How can a helix grip a surface where greasy side chains, exposed backbone and charged groups lie side by side? Covering nonpolar atoms releases water, but burying a polar group without a partner carries a cost. This was the problem posed by a site made of loops, short stretches of helix and an edge of strand on the target, antibiotic biosynthesis monooxygenase.

Target sequence: MIGRHWRGLAYRERADAYQEHLERHTLPQLRSIPGHRGAYVLRREQRDEVEFVVLTLWDSLEAVRLFAGDEYETAVVPAEARELLLTFDEKVVHYQVAIEQSPALRG

Starting binder, a 71-residue minibinder: HNSKEEEEEELEEEIRETRELIAEIKRILEELEDDDSEEAERLRSIYIRMLFQLEARLGRLERALREVRAQ

The predicted pose of the binder on its target:
């Protein structure tokens, strides 16, 4: 399993719009890609900005290629989302998921 | 021989063409949005993959254009 890590910054006044774009457009569309396994959208308030971390989960790098193409280290940031962001990673980092722990195992 | 202005113009044309294709795919996906058939689901999967890959291409082209302009 592969974790694809991306980070971006939005102005505070645009942060909710960016989160809504992910929730209503980007994340639902990812479910249509074979090998996509889930996503986490993390946010952190700072002074005048909101930091977003988007971690997407994939069966393999081949599944990532279906999403991002052969240049899969390039971030996929649709034009509509780019209008809401101050800055963002233009390149992403891929990790092998070494450990996944489910709360269901605790009872 | 290739000048900075010629490289800029070529990238701008590729960007325009890529944006037009993205817009057309978005229109197709809108037409498929409420279709629950198995055929529509397959088409949505294909067009969504094309859309994401074209958006990645657009990002690379825009970065290349910025680099040329910074020279």
């Amino acid at each position: 399993m592969i974790g694809r890590h991306w980070r971006g910054l939005a102005y505070r006044e645009r942060a909710d719009a960016y989160q809504e774009h992910l929730e209503r457009h980007t994340l639902p569309q990812l479910r249509s890609i074979p090998g996509h396994r889930g996503a986490y959208v993390l946010r952190r308030e700072q002074r005048d900005e909101v930091e977003f971390v988007v971690l997407t989960l994939w069966d393999s790098l081949e599944a990532v290629r279906l999403f991002a193409g052969d240049e899969y280290e390039t971030a996929v940031v649709p034009a509509e989302a780019r209008e809401l962001l101050l800055t963002f990673d233009e390149k992403v980092v891929h990790y092998q998921v070494a450990i996944e722990q489910s709360p269901a195992l605790r009872g | 021989h290739n000048s900075k202005e010629e490289e800029e113009e070529e990238l701008e044309e590729e960007i325009r063409e890529t944006r037009e294709l993205i817009a057309e795919i978005k229109r197709i996906l809108e037409e498929l949005e409420d279709d629950d058939s198995e055929e529509a689901e397959r088409l949505r999967s294909i067009y969504i993959r094309m859309l994401f890959q074209l958006e990645a291409r657009l990002g690379r082209l825009e970065r290349a254009l910025r680099e040329v302009r910074a020279q």

All structures and binding outcomes here were computed, and none was measured.

The binder presented its second helix to the site. Its Phe52 lay among the target's Gln29, Leu30, Ile33, Phe67 and Val76, and its Gln53 hydrogen-bonded to the target backbone at Arg65 and Leu66. Farther along, binder Glu62 paired with target Arg82, and binder Arg63 and Arg66 with target Glu90. Each mutant was compared with the baseline, the best design up to that point, and all changes were in the binder.

The first mutant, Ser45Ile with Arg60Tyr, was predicted to bind more weakly. Ser45 had hydrogen-bonded to the backbone of target Ser32, and Arg60 had rested against target Glu71 and Thr74. Isoleucine cannot make that side-chain hydrogen bond, but the mutant could not be placed reliably on the target, so the responsible change remained unclear.

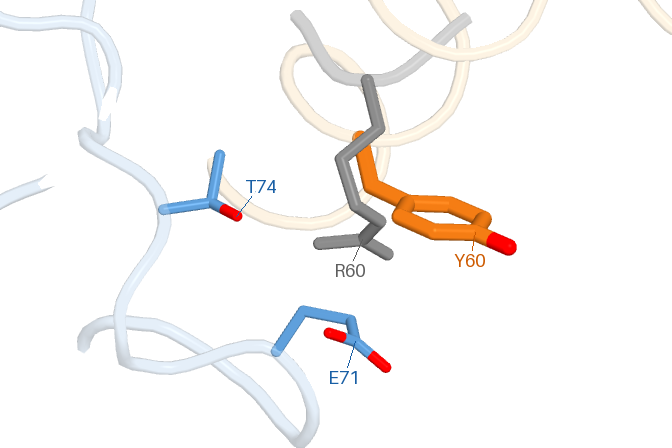
Arg60Tyr beside target Glu71 and Thr74, with the old side chain in gray, the new one in orange and target residues in blue. Each close-up shows one of several predicted models, with close polar atoms joined by dashes; the text counts only contacts that most of the models share.

Arg49Ile, Gly59Leu and Arg60Tyr together gave a far better predicted binder. Ile49 kept the arginine's contact with target Ile33 and added Leu66. Gly59 had made no lasting contact, whereas Leu59 reached target Thr74, Ala75, Phe88 and Glu90, and Tyr60 retained Glu71 and Thr74. Binder Ala56 also met target Ala68, and binder Arg63 lay against the similarly charged target Lys91, while the Ser45 hydrogen bond disappeared. Greater nonpolar burial was a plausible cause, though no single change could be credited. All three entered the baseline.

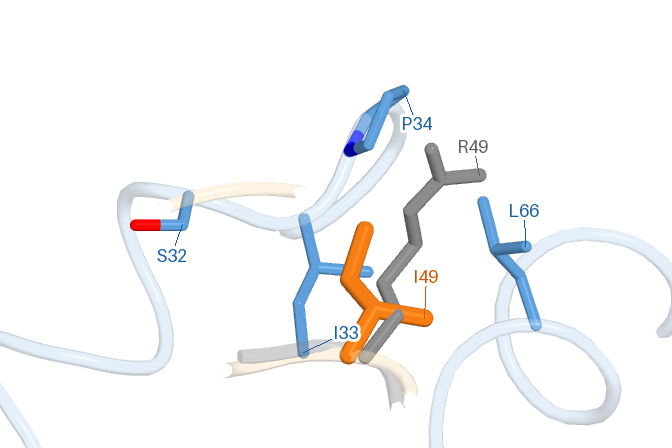
Arg49Ile near target Ser32, Ile33, Pro34 and Leu66.

With Ile49Lys and Tyr60Lys, predicted affinity was much lower, and no dependable binding geometry emerged. The isoleucine had covered target Ile33 and Leu66, and the tyrosine Glu71 and Thr74. Flexible, charged lysines were probably poor substitutes for these shaped surfaces, even with a glutamate nearby.

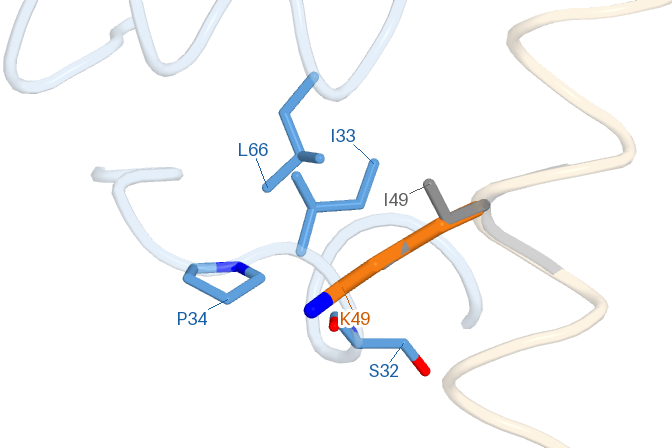
Ile49Lys, laid onto the baseline's pose, near target Ser32, Ile33, Pro34 and Leu66.

Leu59Phe with Tyr60Arg underperformed badly in silico. Phe59 still touched target Thr74, Phe88 and Glu90, but exchanged Ala75 for Arg82. Arg60 only grazed Glu71 and left Thr74, and binder Arg63 no longer leaned on target Lys91. The Ser45 hydrogen bond returned and binder Glu55 was no longer close to target Glu80, but these apparent gains seemed too small to offset the altered packing.

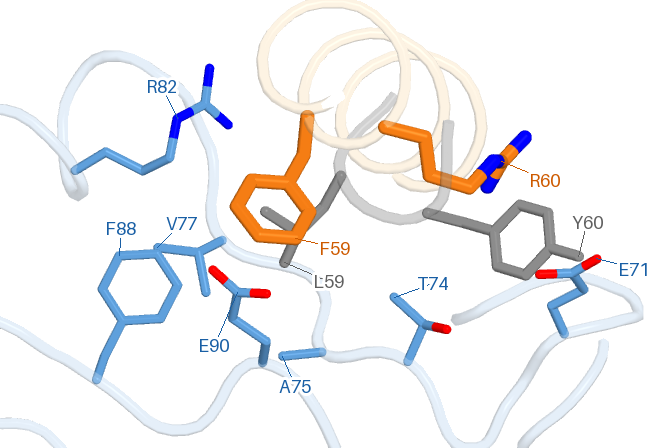
Leu59Phe and Tyr60Arg among target Glu71, Thr74, Ala75, Arg82, Phe88 and Glu90.

The mutant carrying Ile48Leu, Tyr60Met and Arg63Gln was predicted to bind much more weakly. In the baseline these positions touched target Gln29, the Glu71 and Thr74 pair, and Lys91, respectively. Removing a positive charge near Lys91 might have seemed helpful, but it came with the loss of an aromatic ring and a shift in branching at position 48. The mutant's placement was too uncertain to separate these effects.

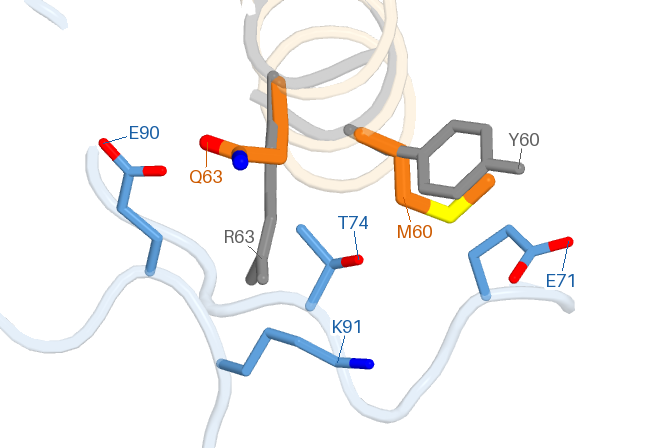
Tyr60Met and Arg63Gln, laid onto the baseline's pose, near target Glu71, Thr74, Glu90 and Lys91.

Combining Glu55Met with Tyr60Lys produced a far poorer predicted binder, with no trustworthy complex to inspect. Glu55 had lain against target Pro78, close to the negative Glu80. Methionine could in principle have kept the packing without the repulsion, but any such benefit may have been hidden by the loss of Tyr60.

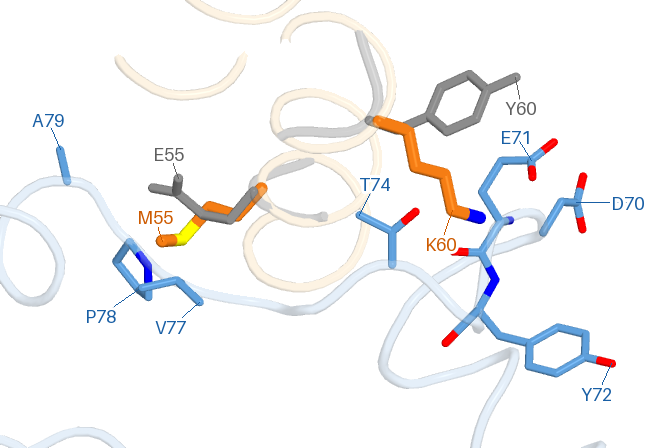
Glu55Met and Tyr60Lys, overlaid on the baseline's pose, near target Glu71, Thr74 and Pro78.

Predicted affinity was far lower for Gln53Phe, Leu59Tyr and Arg66Gln, and this mutant also lacked a reliable pose. Phenylalanine could not reproduce the hydrogen bond from Gln53 to the backbone of target Leu66, and glutamine could not replace the salt bridge from Arg66 to target Glu90. Tyrosine also brought more bulk to the leucine's place beside target Phe88. Any of these could have contributed.

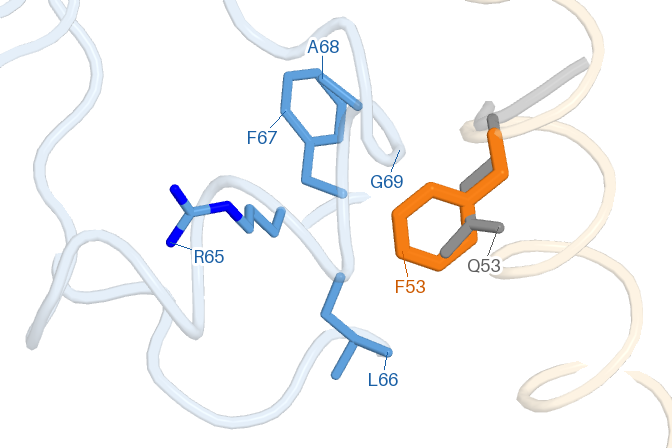
Gln53Phe, laid onto the baseline's pose, beside target Arg65 through Gly69.

Glu55Asp with Ala56Asn was predicted to bind more tightly. The shorter Asp55 still touched target Pro78 but no longer placed its charge near Glu80. Asn56 kept the alanine's contact with target Ala68 and added hydrogen bonds to the backbone of Glu71 and Thr74. A small amide suits exposed loop backbone because it can both donate and accept hydrogen bonds. Either these bonds or the reduced repulsion could have explained the gain, and both changes were carried forward.

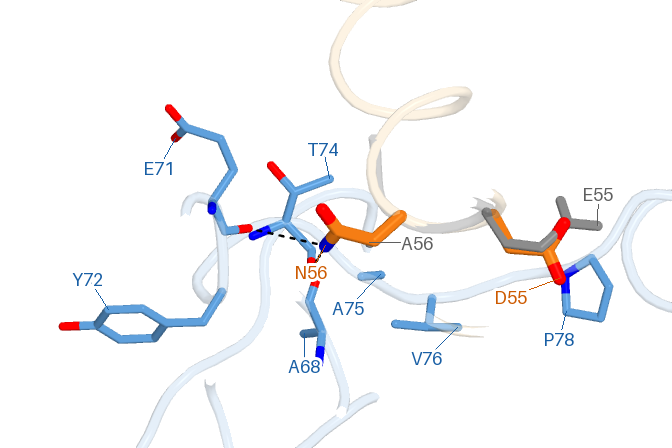
Ala56Asn and Glu55Asp near target Ala68, Glu71, Thr74 and Pro78.

A mutant with Lys26Arg, Asn56Ala and Tyr60Arg underperformed the new baseline by a wide margin in silico. Position 26, on the binder's first helix, kept its salt bridge to target Glu80. Ala56, however, lost the backbone hydrogen bonds and merely brushed the target loop, while Arg60 held Glu71 but not Thr74. Binder Arg63 also drew away from target Lys91. The contacts pointed to positions 56 and 60 as the likelier causes.

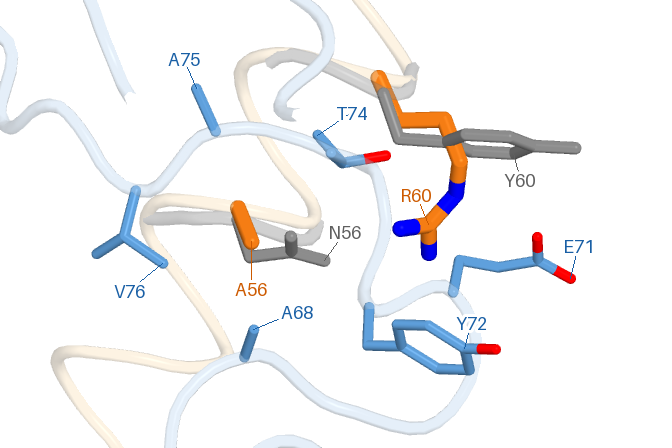
Asn56Ala and Tyr60Arg beside target Ala68, Glu71, Thr74, Ala75 and Val76.

Ile48Tyr, accompanied by the same Asn56Ala and Tyr60Arg, gave a much poorer predicted binder. Tyr48 still met target Gln29, and binder Ile49 regained a contact with target Ile33 that had lapsed. This time Ala56 packed against Thr74 and Arg60 against both Glu71 and Thr74, but the hydrogen bonds and the Lys91 contact were again missing. Simply touching this loop appeared to be insufficient.

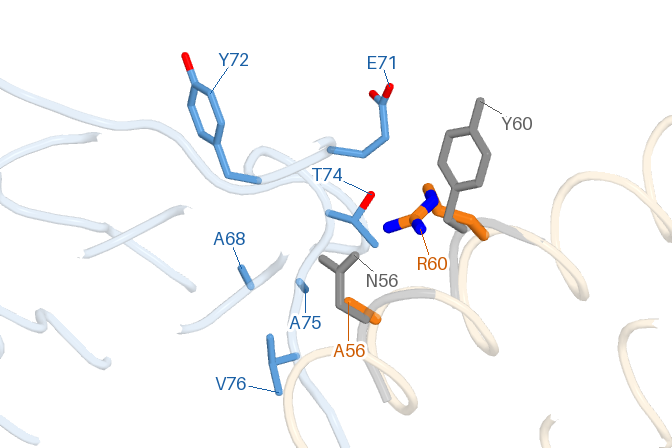
Asn56Ala and Tyr60Arg in the Ile48Tyr mutant, near target Ala68, Glu71 and Thr74.

Tyr60Glu, Arg63Phe and Arg66Asp made predicted affinity much lower and left the binding geometry unresolved. The changes put one acid where tyrosine had covered target Glu71 and another where arginine had paired with target Glu90, while also removing the arginine beside Lys91. Repulsion from the target's glutamates was a reasonable, though unconfirmed, explanation.

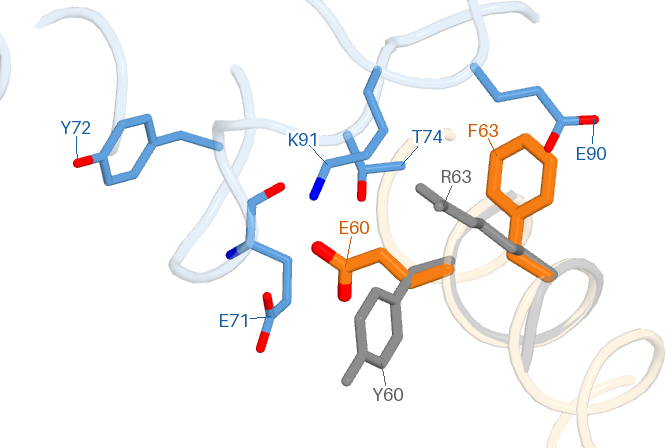
Arg63Phe and Tyr60Glu, superimposed on the baseline's pose, near target Glu71, Thr74, Glu90 and Lys91.

The pair Ile48Gln and Asn56Glu was predicted to bind far more weakly, with no convincing placement on the target. Glutamine made the contact surface facing target Gln29 more polar. Glutamate was longer than Asn56, charged, and unable to donate hydrogen bonds to backbone carbonyls, so it probably fitted poorly at target Glu71 and Thr74.

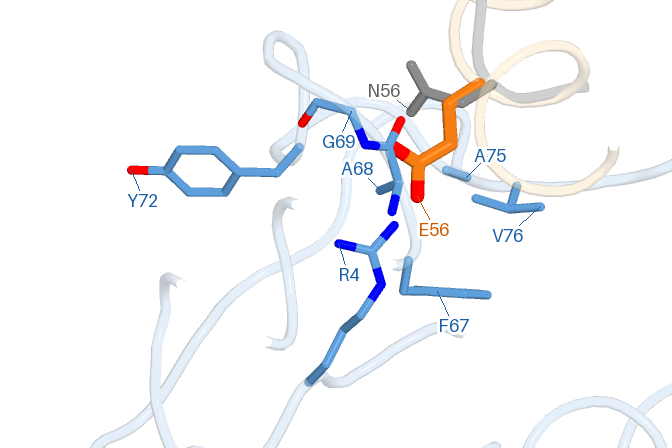
Asn56Glu, laid onto the baseline's pose, near target Phe67, Ala68, Gly69, Tyr72 and Val76.

Arg42Ala, Ile46Glu and Leu51Lys together outperformed the baseline in silico. None of the old side chains had made a persistent target contact, and neither Ala42 nor Glu46 made one. Lys51 formed a salt bridge with target Glu80, the residue already paired with binder Lys26. This was the most visible explanation, although effects of the other changes on the binder itself could not be excluded. All three were kept.

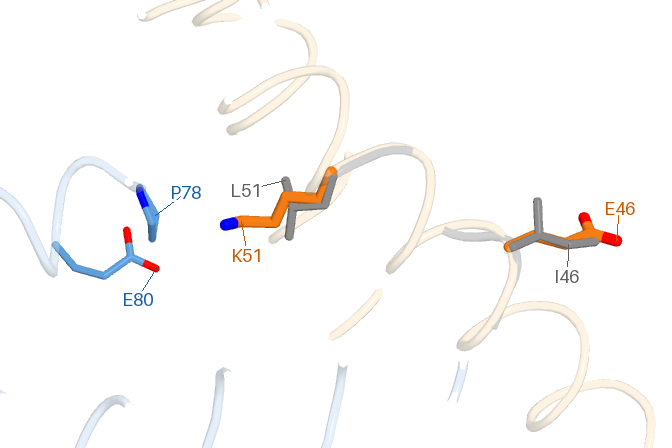
Leu51Lys and Ile46Glu, with target Pro78 and Glu80.

The mutant with Asp55Glu, Tyr60Ala and Glu62Leu was a poorer predicted binder. Glu55 still touched target Pro78, but Ala60 scarcely reached Thr74, and Leu62 replaced the salt bridge to target Arg82 with a glancing contact. The Lys51 salt bridge vanished too, and binder Arg19 came near the positive Arg82. A restored Ser45 hydrogen bond and renewed packing of Ile49 on target Leu66 apparently did not compensate.

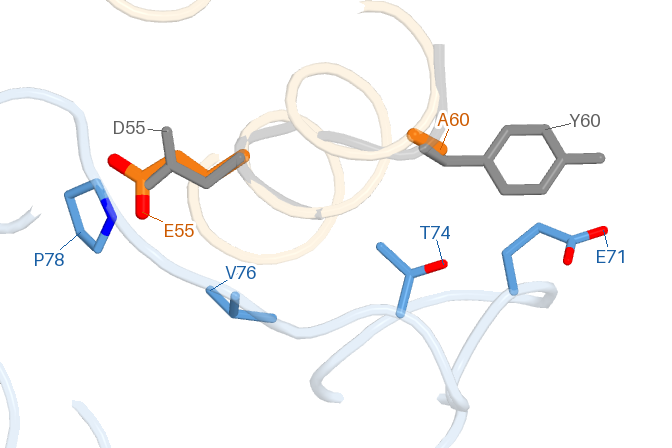
Asp55Glu and Tyr60Ala near target Glu71, Thr74, Val76 and Pro78.

For Phe52Trp with Leu59Lys, predicted affinity was far lower, and the model found no reliable pose. Both changes altered nonpolar contacts. Tryptophan may have been too large for the phenylalanine's place among target Gln29, Leu30, Ile33 and Phe67, while lysine may have brought a charge too close to target Ala75 and Phe88.

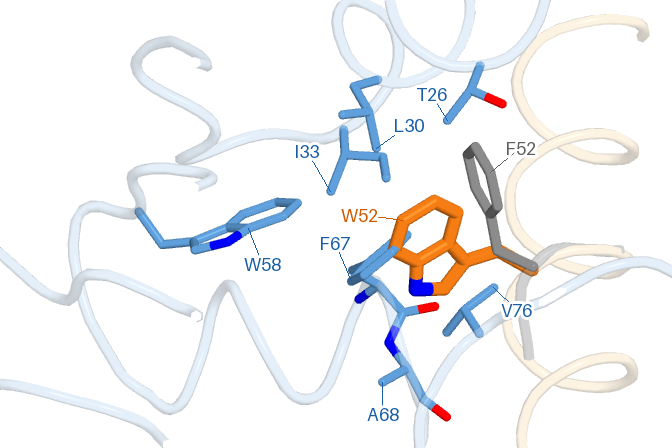
Phe52Trp, overlaid on the baseline's pose, among target Thr26, Leu30, Ile33, Phe67 and Val76.

Glu20Ala with Ser45Thr left predicted affinity essentially unchanged, and the baseline stayed as it was. Position 20 had no sustained target contact with either residue, and threonine, like serine, only skimmed target Ser32. The result was consistent with both positions being peripheral.

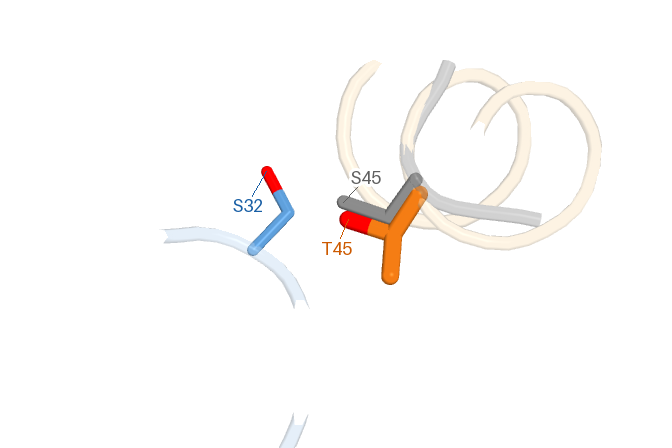
Ser45Thr beside target Ser32.

The best design overall therefore carried Arg42Ala, Ile46Glu, Arg49Ile, Leu51Lys, Glu55Asp, Ala56Asn, Gly59Leu and Arg60Tyr. It was predicted to bind far more tightly than the starting binder, with a confidently modelled interface.

Its sequence was: HNSKEEEEEELEEEIRETRELIAEIKRILEELEDDDSEEAEALRSEYIIMKFQLDNRLLYLERALREVRAQ

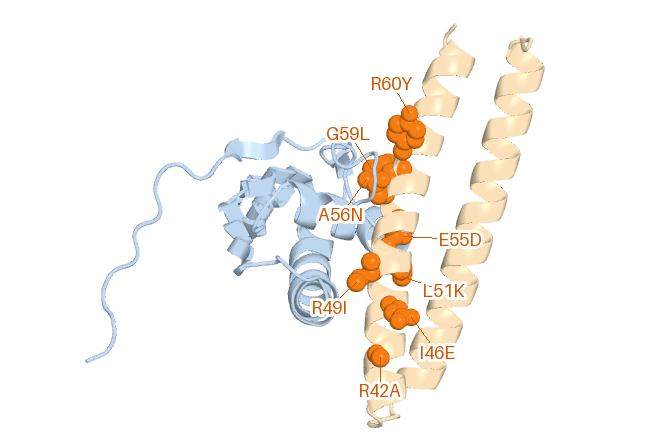
The final complex, with the target in pale blue, the binder in pale orange and side chains that differ from the start as orange spheres.

The predictions favored shaped nonpolar side chains along the binder's second helix: Ile48 against target Gln29, Phe52 against Leu30, Ile33 and Phe67, Leu59 against Ala75 and Phe88, and Tyr60 over Glu71 and Thr74. Ile49 arrived with the largest predicted gain, but its contacts did not persist. Between these positions, the favored residues were amides able to bond to target backbone, Gln53 at Leu66 and Asn56 at Glu71 and Thr74, along with a short Asp55 at Pro78. Around them lay complementary charges, with binder Lys26 and Lys51 facing target Glu80, binder Glu62 facing target Arg82, and binder Arg63 and Arg66 facing target Glu90.

Because changes always came in groups, the preference at any one position remained an inference. With that limit, the predictions argued against larger rings or added charge at positions 52 and 59, against replacing Tyr60 or either amide, and against pointing acids at the target's glutamates.